Reading the interface of a minibinder for ubiquitin-related modifier 1

The target is the ubiquitin-related modifier 1 homolog from Obtectomera, a small ubiquitin-like protein. Its site is a patch of hydrophobic strand residues, bordered by acidic side chains, a short helix, a glycine-rich loop and the C-terminal tail.

Target sequence: MAGPLNLHLHFGGGAELLFDKIKKREIELPALKKYLPDSSNDKWTIRELLLWIKDNLLREREELFLQGDSVRPGILVLINDADWELYGELEYELQNNDTIMFISTLHGG

Starting binder, a helical design of 84 residues: NKFTKEEIRNFSPQEKMEWLLYKLMKMIYQVERDLEEAGGKDPELIRILEDIEEYYYELMRDYERKFGVSFEDIYRRFMRKFFQ

In silico complex, binder last:
Amino acid sequence: MAGPLNLHLHFGGGAELLFDKIKKREIELPALKKYLPDSSNDKWTIRELLLWIKDNLLREREELFLQGDSVRPGILVLINDADWELYGELEYELQNNDTIMFISTLHGG
Amino acid sequence: NKFTKEEIRNFSPQEKMEWLLYKLMKMIYQVERDLEEAGGKDPELIRILEDIEEYYYELMRDYERKFGVSFEDIYRRFMRKFFQ
């Protein structure tokens, strides 16, 4: 799969405050991945998506959204309306037109 | 975590929705406690609580429609499965 990946990003529970108060975004991930050195796999994972979000969408206070290579504890991550724990979390391979939702409590997760 | 990743991946479609409802309920409970500690009037916490509750009730309505039962009617099964 060589084409760009189109995703729907949704933010709720206060998480949208870190993203200019925009609750729903459409993004396009490029086919060429700069964050993964595996040249035989052109699929994006959630881990790589989080790096892209950090570099392209987060303005400030990234510690309220990210911890280490993952989301801050207490943030709920949904893949197409299902808890990401059901699908491998950071290692889930993104599919075209996936909806990824992040629900935070901003104050304590 | 009470369940292994293999067990979670093997959840039925009904169990997957119940798992998410459980996660949202825990999140609502946390925000409700934070709101009470803040004196019950913090407008930011109220807005956050309302936003998360909207997701929860929407999912609850979808669950009831899809499976023809109330989540409350199976509460004992839910509590035994996720809180044992």

All structures and binding changes here come from a computational model and are not measured. Each step mutates the reference, the best binder so far, and is compared with it.

At the start, the binder's second helix lies across target L76, L78 and I103 and reaches the acidic D83 and E85. Its third helix meets the target loop around G13, and its first sits by target L86.

Step 1. What happens with I8→L in the binder's first helix and R47→I in its third?

Prediction: Predicted binding is stronger. Leucine keeps the contact with target L86 and also reaches E85, while binder K16 gains a hydrogen bond to target Y87. Binder position 47 gives up a faint contact with target L17. This step alone cannot divide the credit, and both mutations enter the reference.

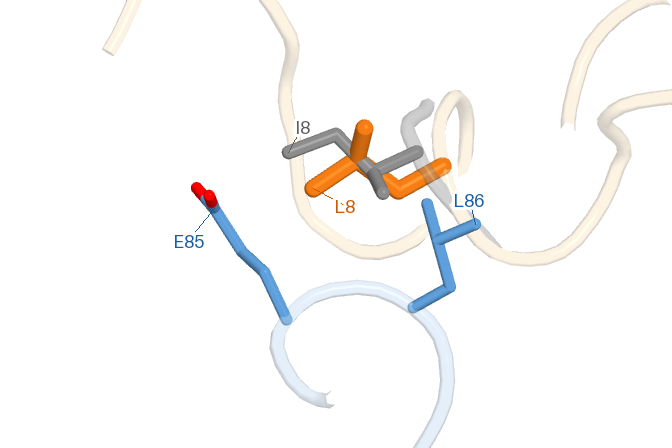
I8→L beside target E85 and L86, with the old side chain gray, the new one orange and target residues blue. Dashes in these pictures mark polar contacts in a single prediction; the text goes by what most predictions agree on, which may be fewer bonds.

Step 2. What does F78→V do in the binder's fourth helix?

Prediction: The predicted effect is positive, and V78 is carried forward. Neither side chain has a lasting contact with the target, and binder Y55 loses its packing against target L78 and its hydrogen bond to D81. The contacts do not explain the gain.

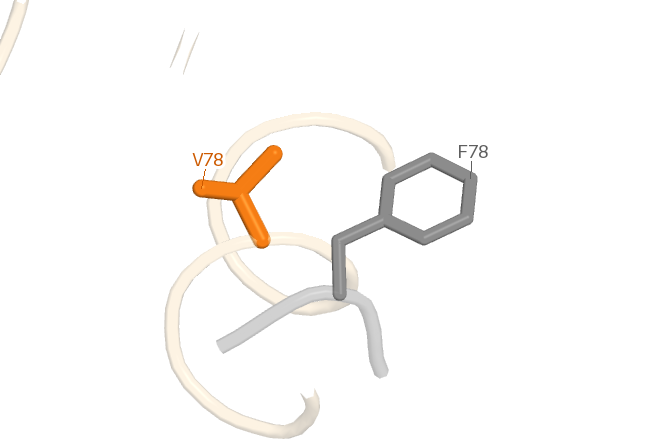
F78→V, with no target residue near enough to draw.

Step 3. What if L8→I returns isoleucine to the first helix?

Prediction: Predicted binding is weaker, so L8 stays. Isoleucine touches target L86 but not E85. Binder F11 and W19 lose contact with target L86, and binder K16 loses its bond to target Y87, although binder D34 gains one to target H107. Leucine, which branches farther from the backbone, probably fits this target helix better.

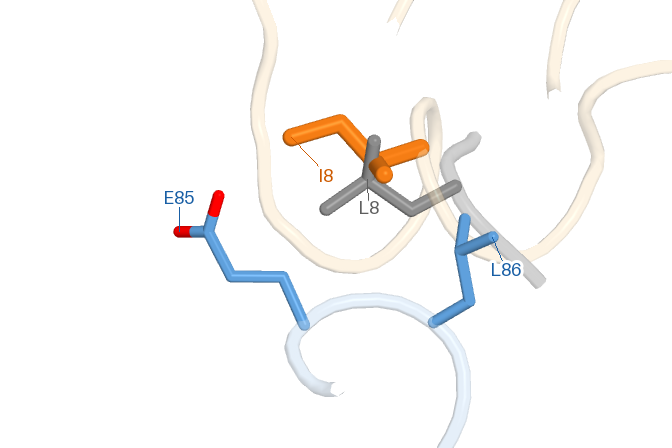
L8→I beside target E85 and L86.

Step 4. How does D51→S in the third helix fare?

Prediction: It has a negative predicted effect and is dropped. Serine preserves the hydrogen bond to the backbone of target G13 but loses the salt bridge to target K23, and binder F11 leaves target L86. The bridge seems worth more than any repulsion between aspartate and nearby target E16.

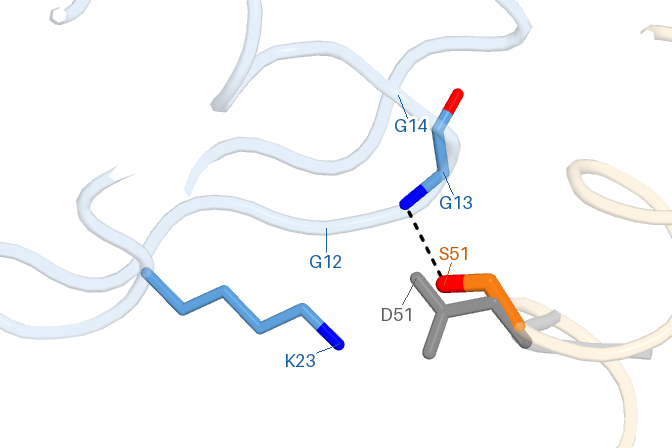
D51→S with target G12, G13, G14 and K23.

Step 5. What follows from L20→K in the second helix together with E44→K in the third?

Prediction: The pair weakens predicted binding and is not kept. Binder L20 rests on target L76 and L78, whereas lysine keeps L78 and hydrogen-bonds to the backbone of D81. Binder K44 settles against target H107, and binder F11 loses target L86. A charge on the hydrophobic patch may be the cost, though neither mutation is tested alone.

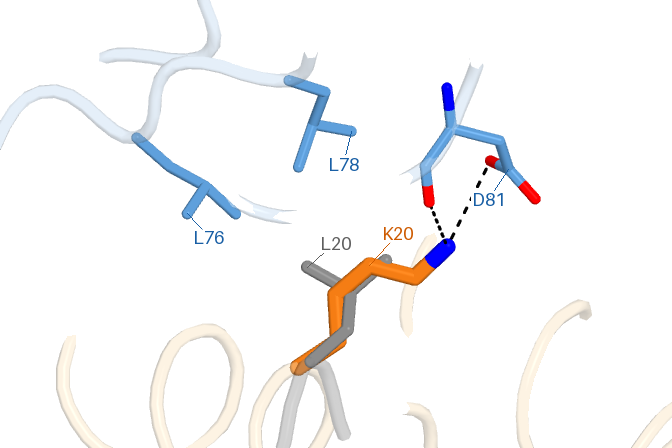
L20→K with target L76, L78 and D81.

Step 6. What about L20→R combined with D51→Y?

Prediction: Predicted binding is far weaker, and the reference stands. The model cannot place this binder reliably, so its new contacts are unknown. Plausibly, arginine suits target L76 and L78 poorly, while bulky, neutral tyrosine cannot replace the salt bridge to target K23.

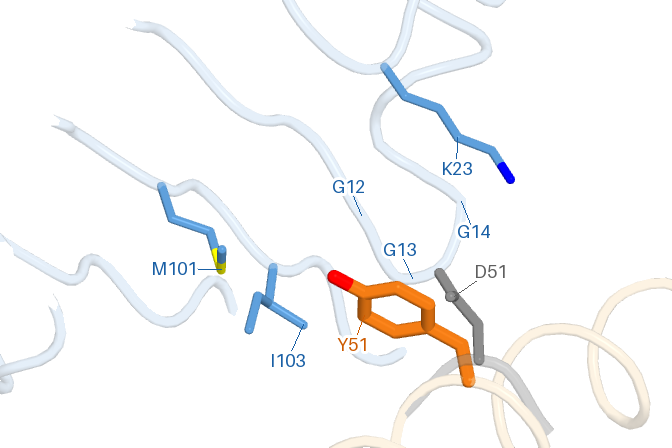
D51→Y with target G12 to G14, K23, M101 and I103.

Step 7. How does the binder respond to L24→E in its second helix plus D51→G?

Prediction: The predicted effect is strongly negative, and both are discarded. Glutamate only grazes target L76, where leucine sat snugly, and glycine loses the links to target G13 and K23. New contact between binder E44 and target H107 does not compensate. Either the hydrophobic or the polar loss could dominate.

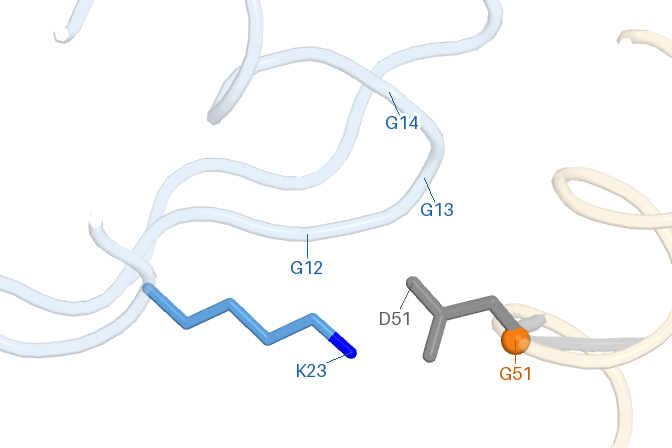
D51→G with target G12, G13, G14 and K23.

Step 8. What happens when the binder's own K23, in the second helix, undergoes K23→G?

Prediction: Much weaker predicted binding leaves the reference unchanged. Lysine lays its hydrocarbon stem on target L76 and forms salt bridges with D83 and E85. Glycine retains only a trace of the L76 contact and may also loosen the helix. Target E85 gains a hydrogen bond from binder W19 but loses contact with binder L8.

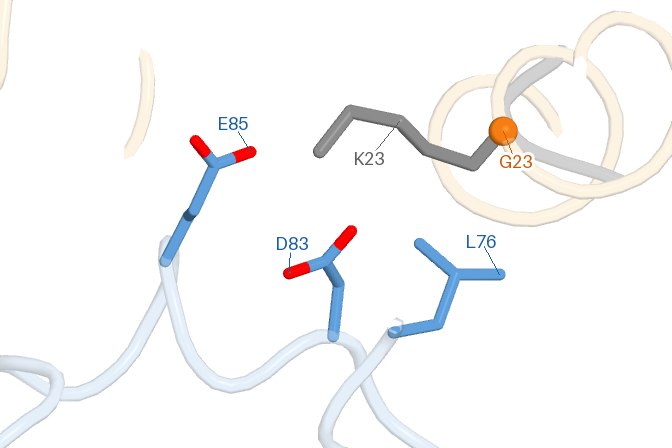
K23→G with target L76, D83 and E85.

Step 9. What does D34→E do in the second helix?

Prediction: Predicted binding is essentially unchanged, and D34 stays. The longer glutamate hydrogen-bonds to target H107, which aspartate only brushes. At the edge of the site, such a bond may merely replace one to water.

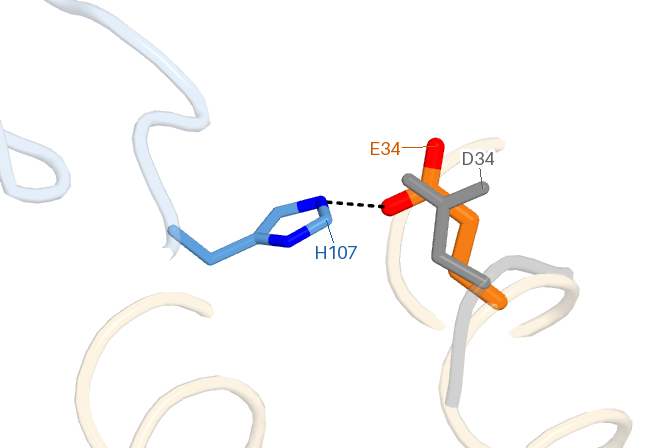
D34→E beside target H107.

Step 10. How does L59→V in the third helix fare?

Prediction: It strengthens predicted binding and joins the reference. Neither residue holds a contact with the target, but binder Y55, a helical turn away, regains its packing on target L78 and its hydrogen bond to D81. The smaller valine may give the tyrosine room to settle.

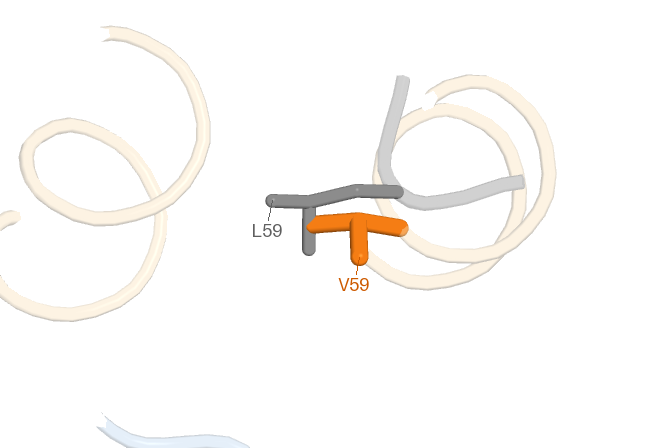
L59→V, with no target residue near enough to draw.

Step 11. What if D51→N replaces the binder's acid with its amide?

Prediction: The predicted effect is negative, so aspartate remains. Asparagine is similar in size but scarcely reaches target K23 and loses the bond to G13. Binder M27 also loses contact with target S104. As with serine, the missing negative charge is a likely cause.

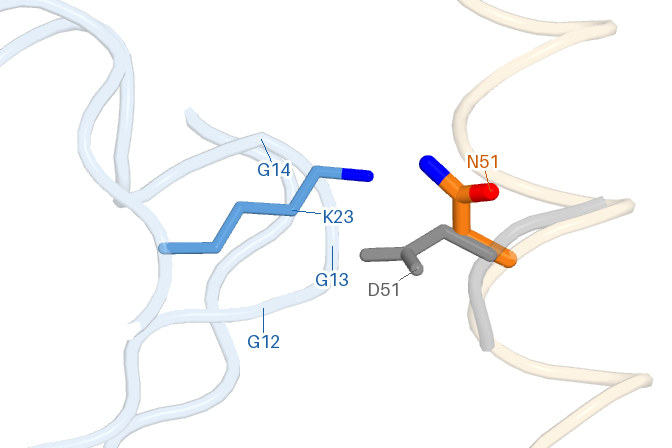
D51→N with target G12, G13, G14 and K23.

Step 12. What comes of W19→K in the second helix?

Prediction: Predicted binding becomes far weaker, and W19 is retained. Tryptophan hydrogen-bonds to target D83 and lies against both D83 and L86. Lysine trades all this for a salt bridge to target E85. A complementary charge apparently cannot replace the broad ring.

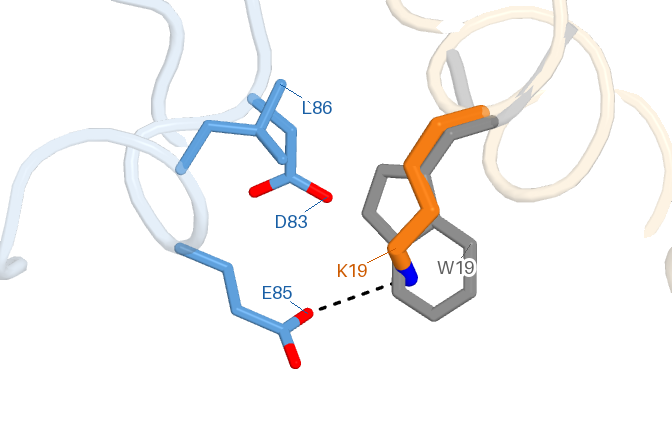
W19→K with target D83, E85 and L86.

Step 13. What about W19→I along with L45→E in the third helix?

Prediction: Together they have a large negative predicted effect and are set aside. Binder position 19 lets go of target D83 and L86, and position 45 lets go of target H107. The binder shifts, gaining third-helix contacts with target G12, I103 and H107 while losing others with L76, L86 and Y87. The share owed to each mutation is unclear.

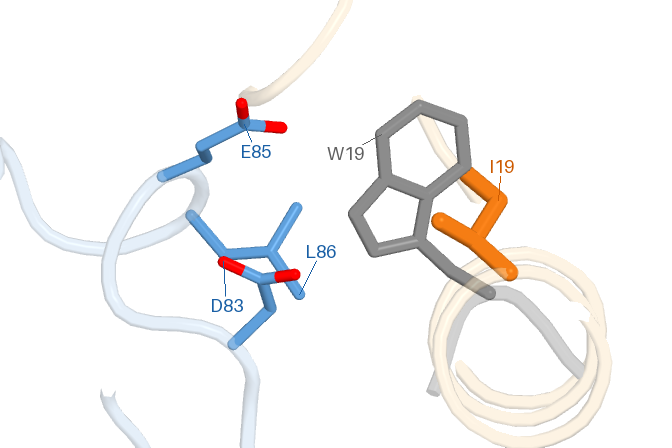
W19→I with target D83, E85 and L86.

Step 14. What does the charge reversal E58→K do in the third helix?

Prediction: The predicted effect is about neutral, and the reference keeps E58. Glutamate makes no stable contact, and lysine only skims target D81, probably too loosely for the opposite charges to matter.

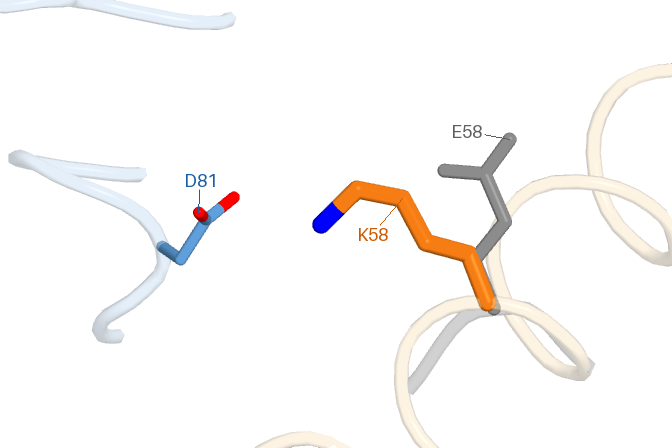
E58→K near target D81.

Step 15. How does the binder respond to I52→L in its third helix?

Prediction: Predicted binding is weaker, so I52 stays. Isoleucine fits against target G13 and I103, while leucine makes only glancing contact with these and T105. The two side chains are isomers, which points to shape as the reason.

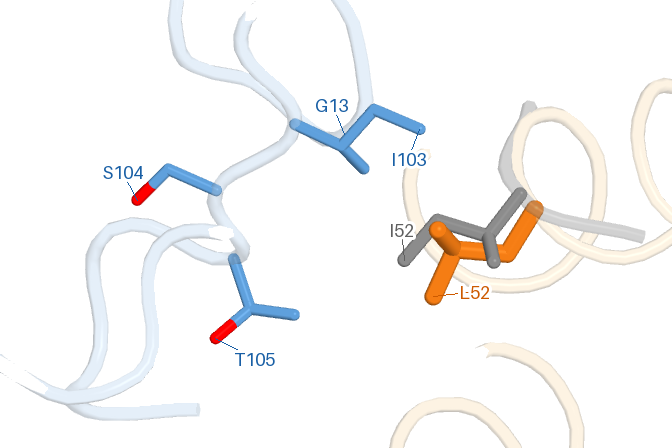
I52→L with target G13, I103, S104 and T105.

Step 16. What happens with binder K23→L and D51→H together?

Prediction: The predicted effect is strongly negative, and neither is kept. Leucine touches target L76 and D83 but cannot form salt bridges with D83 and E85. Histidine hydrogen-bonds to target K23, replacing aspartate's salt bridge and its bond to target G13. Binder L24 also loses target L76. Lost charge pairing at both positions is a reasonable explanation.

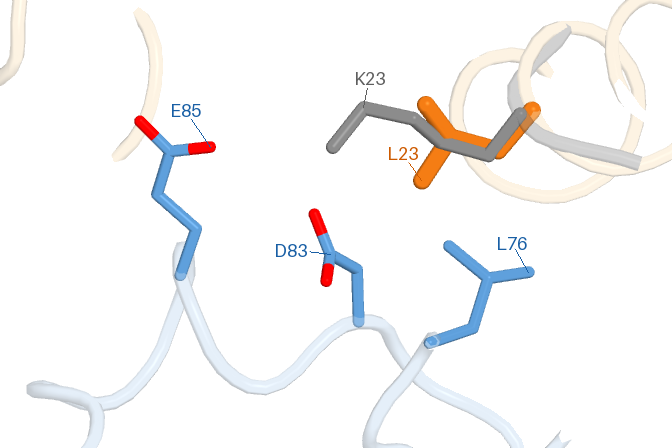
K23→L with target L76, D83 and E85.

The best design overall is the reference from step 10, carrying I8→L, R47→I, L59→V and F78→V. Its predicted binding is far stronger than that of the starting binder, and its interface is modelled with confidence.

Final sequence: NKFTKEELRNFSPQEKMEWLLYKLMKMIYQVERDLEEAGGKDPELIIILEDIEEYYYEVMRDYERKFGVSFEDIYRRVMRKFFQ

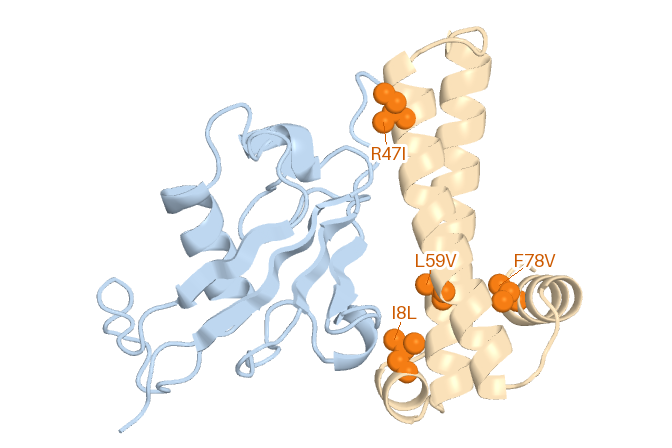
The final complex, with the target pale blue, the binder pale orange and side chains that differ from the start as orange spheres.

For this target, the predictions favor a hydrophobic center, with binder L20, L24, M27, I52 and Y55 covering target L76, L78, M101 and I103. Binder V31, L45 and I48 extend that cover to target T105 and H107. Shape counts too: leucine is preferred at binder position 8, beside target L86, and isoleucine at 52.

Around this center, they favor binder tryptophan 19 against target D83 and L86, binder lysine 23 paired with target D83 and E85, and binder aspartate 51 meeting target G13 and K23. Valine is preferred at binder positions 59 and 78, presumably for indirect reasons, while extra polar contacts from 34 and 58 make little difference. The predictions argue against removing the binder's W19 ring or the charges of its K23 and D51. Less certainly, since the evidence comes from paired mutations, they also argue against charged side chains at binder positions 20, 24 and 45.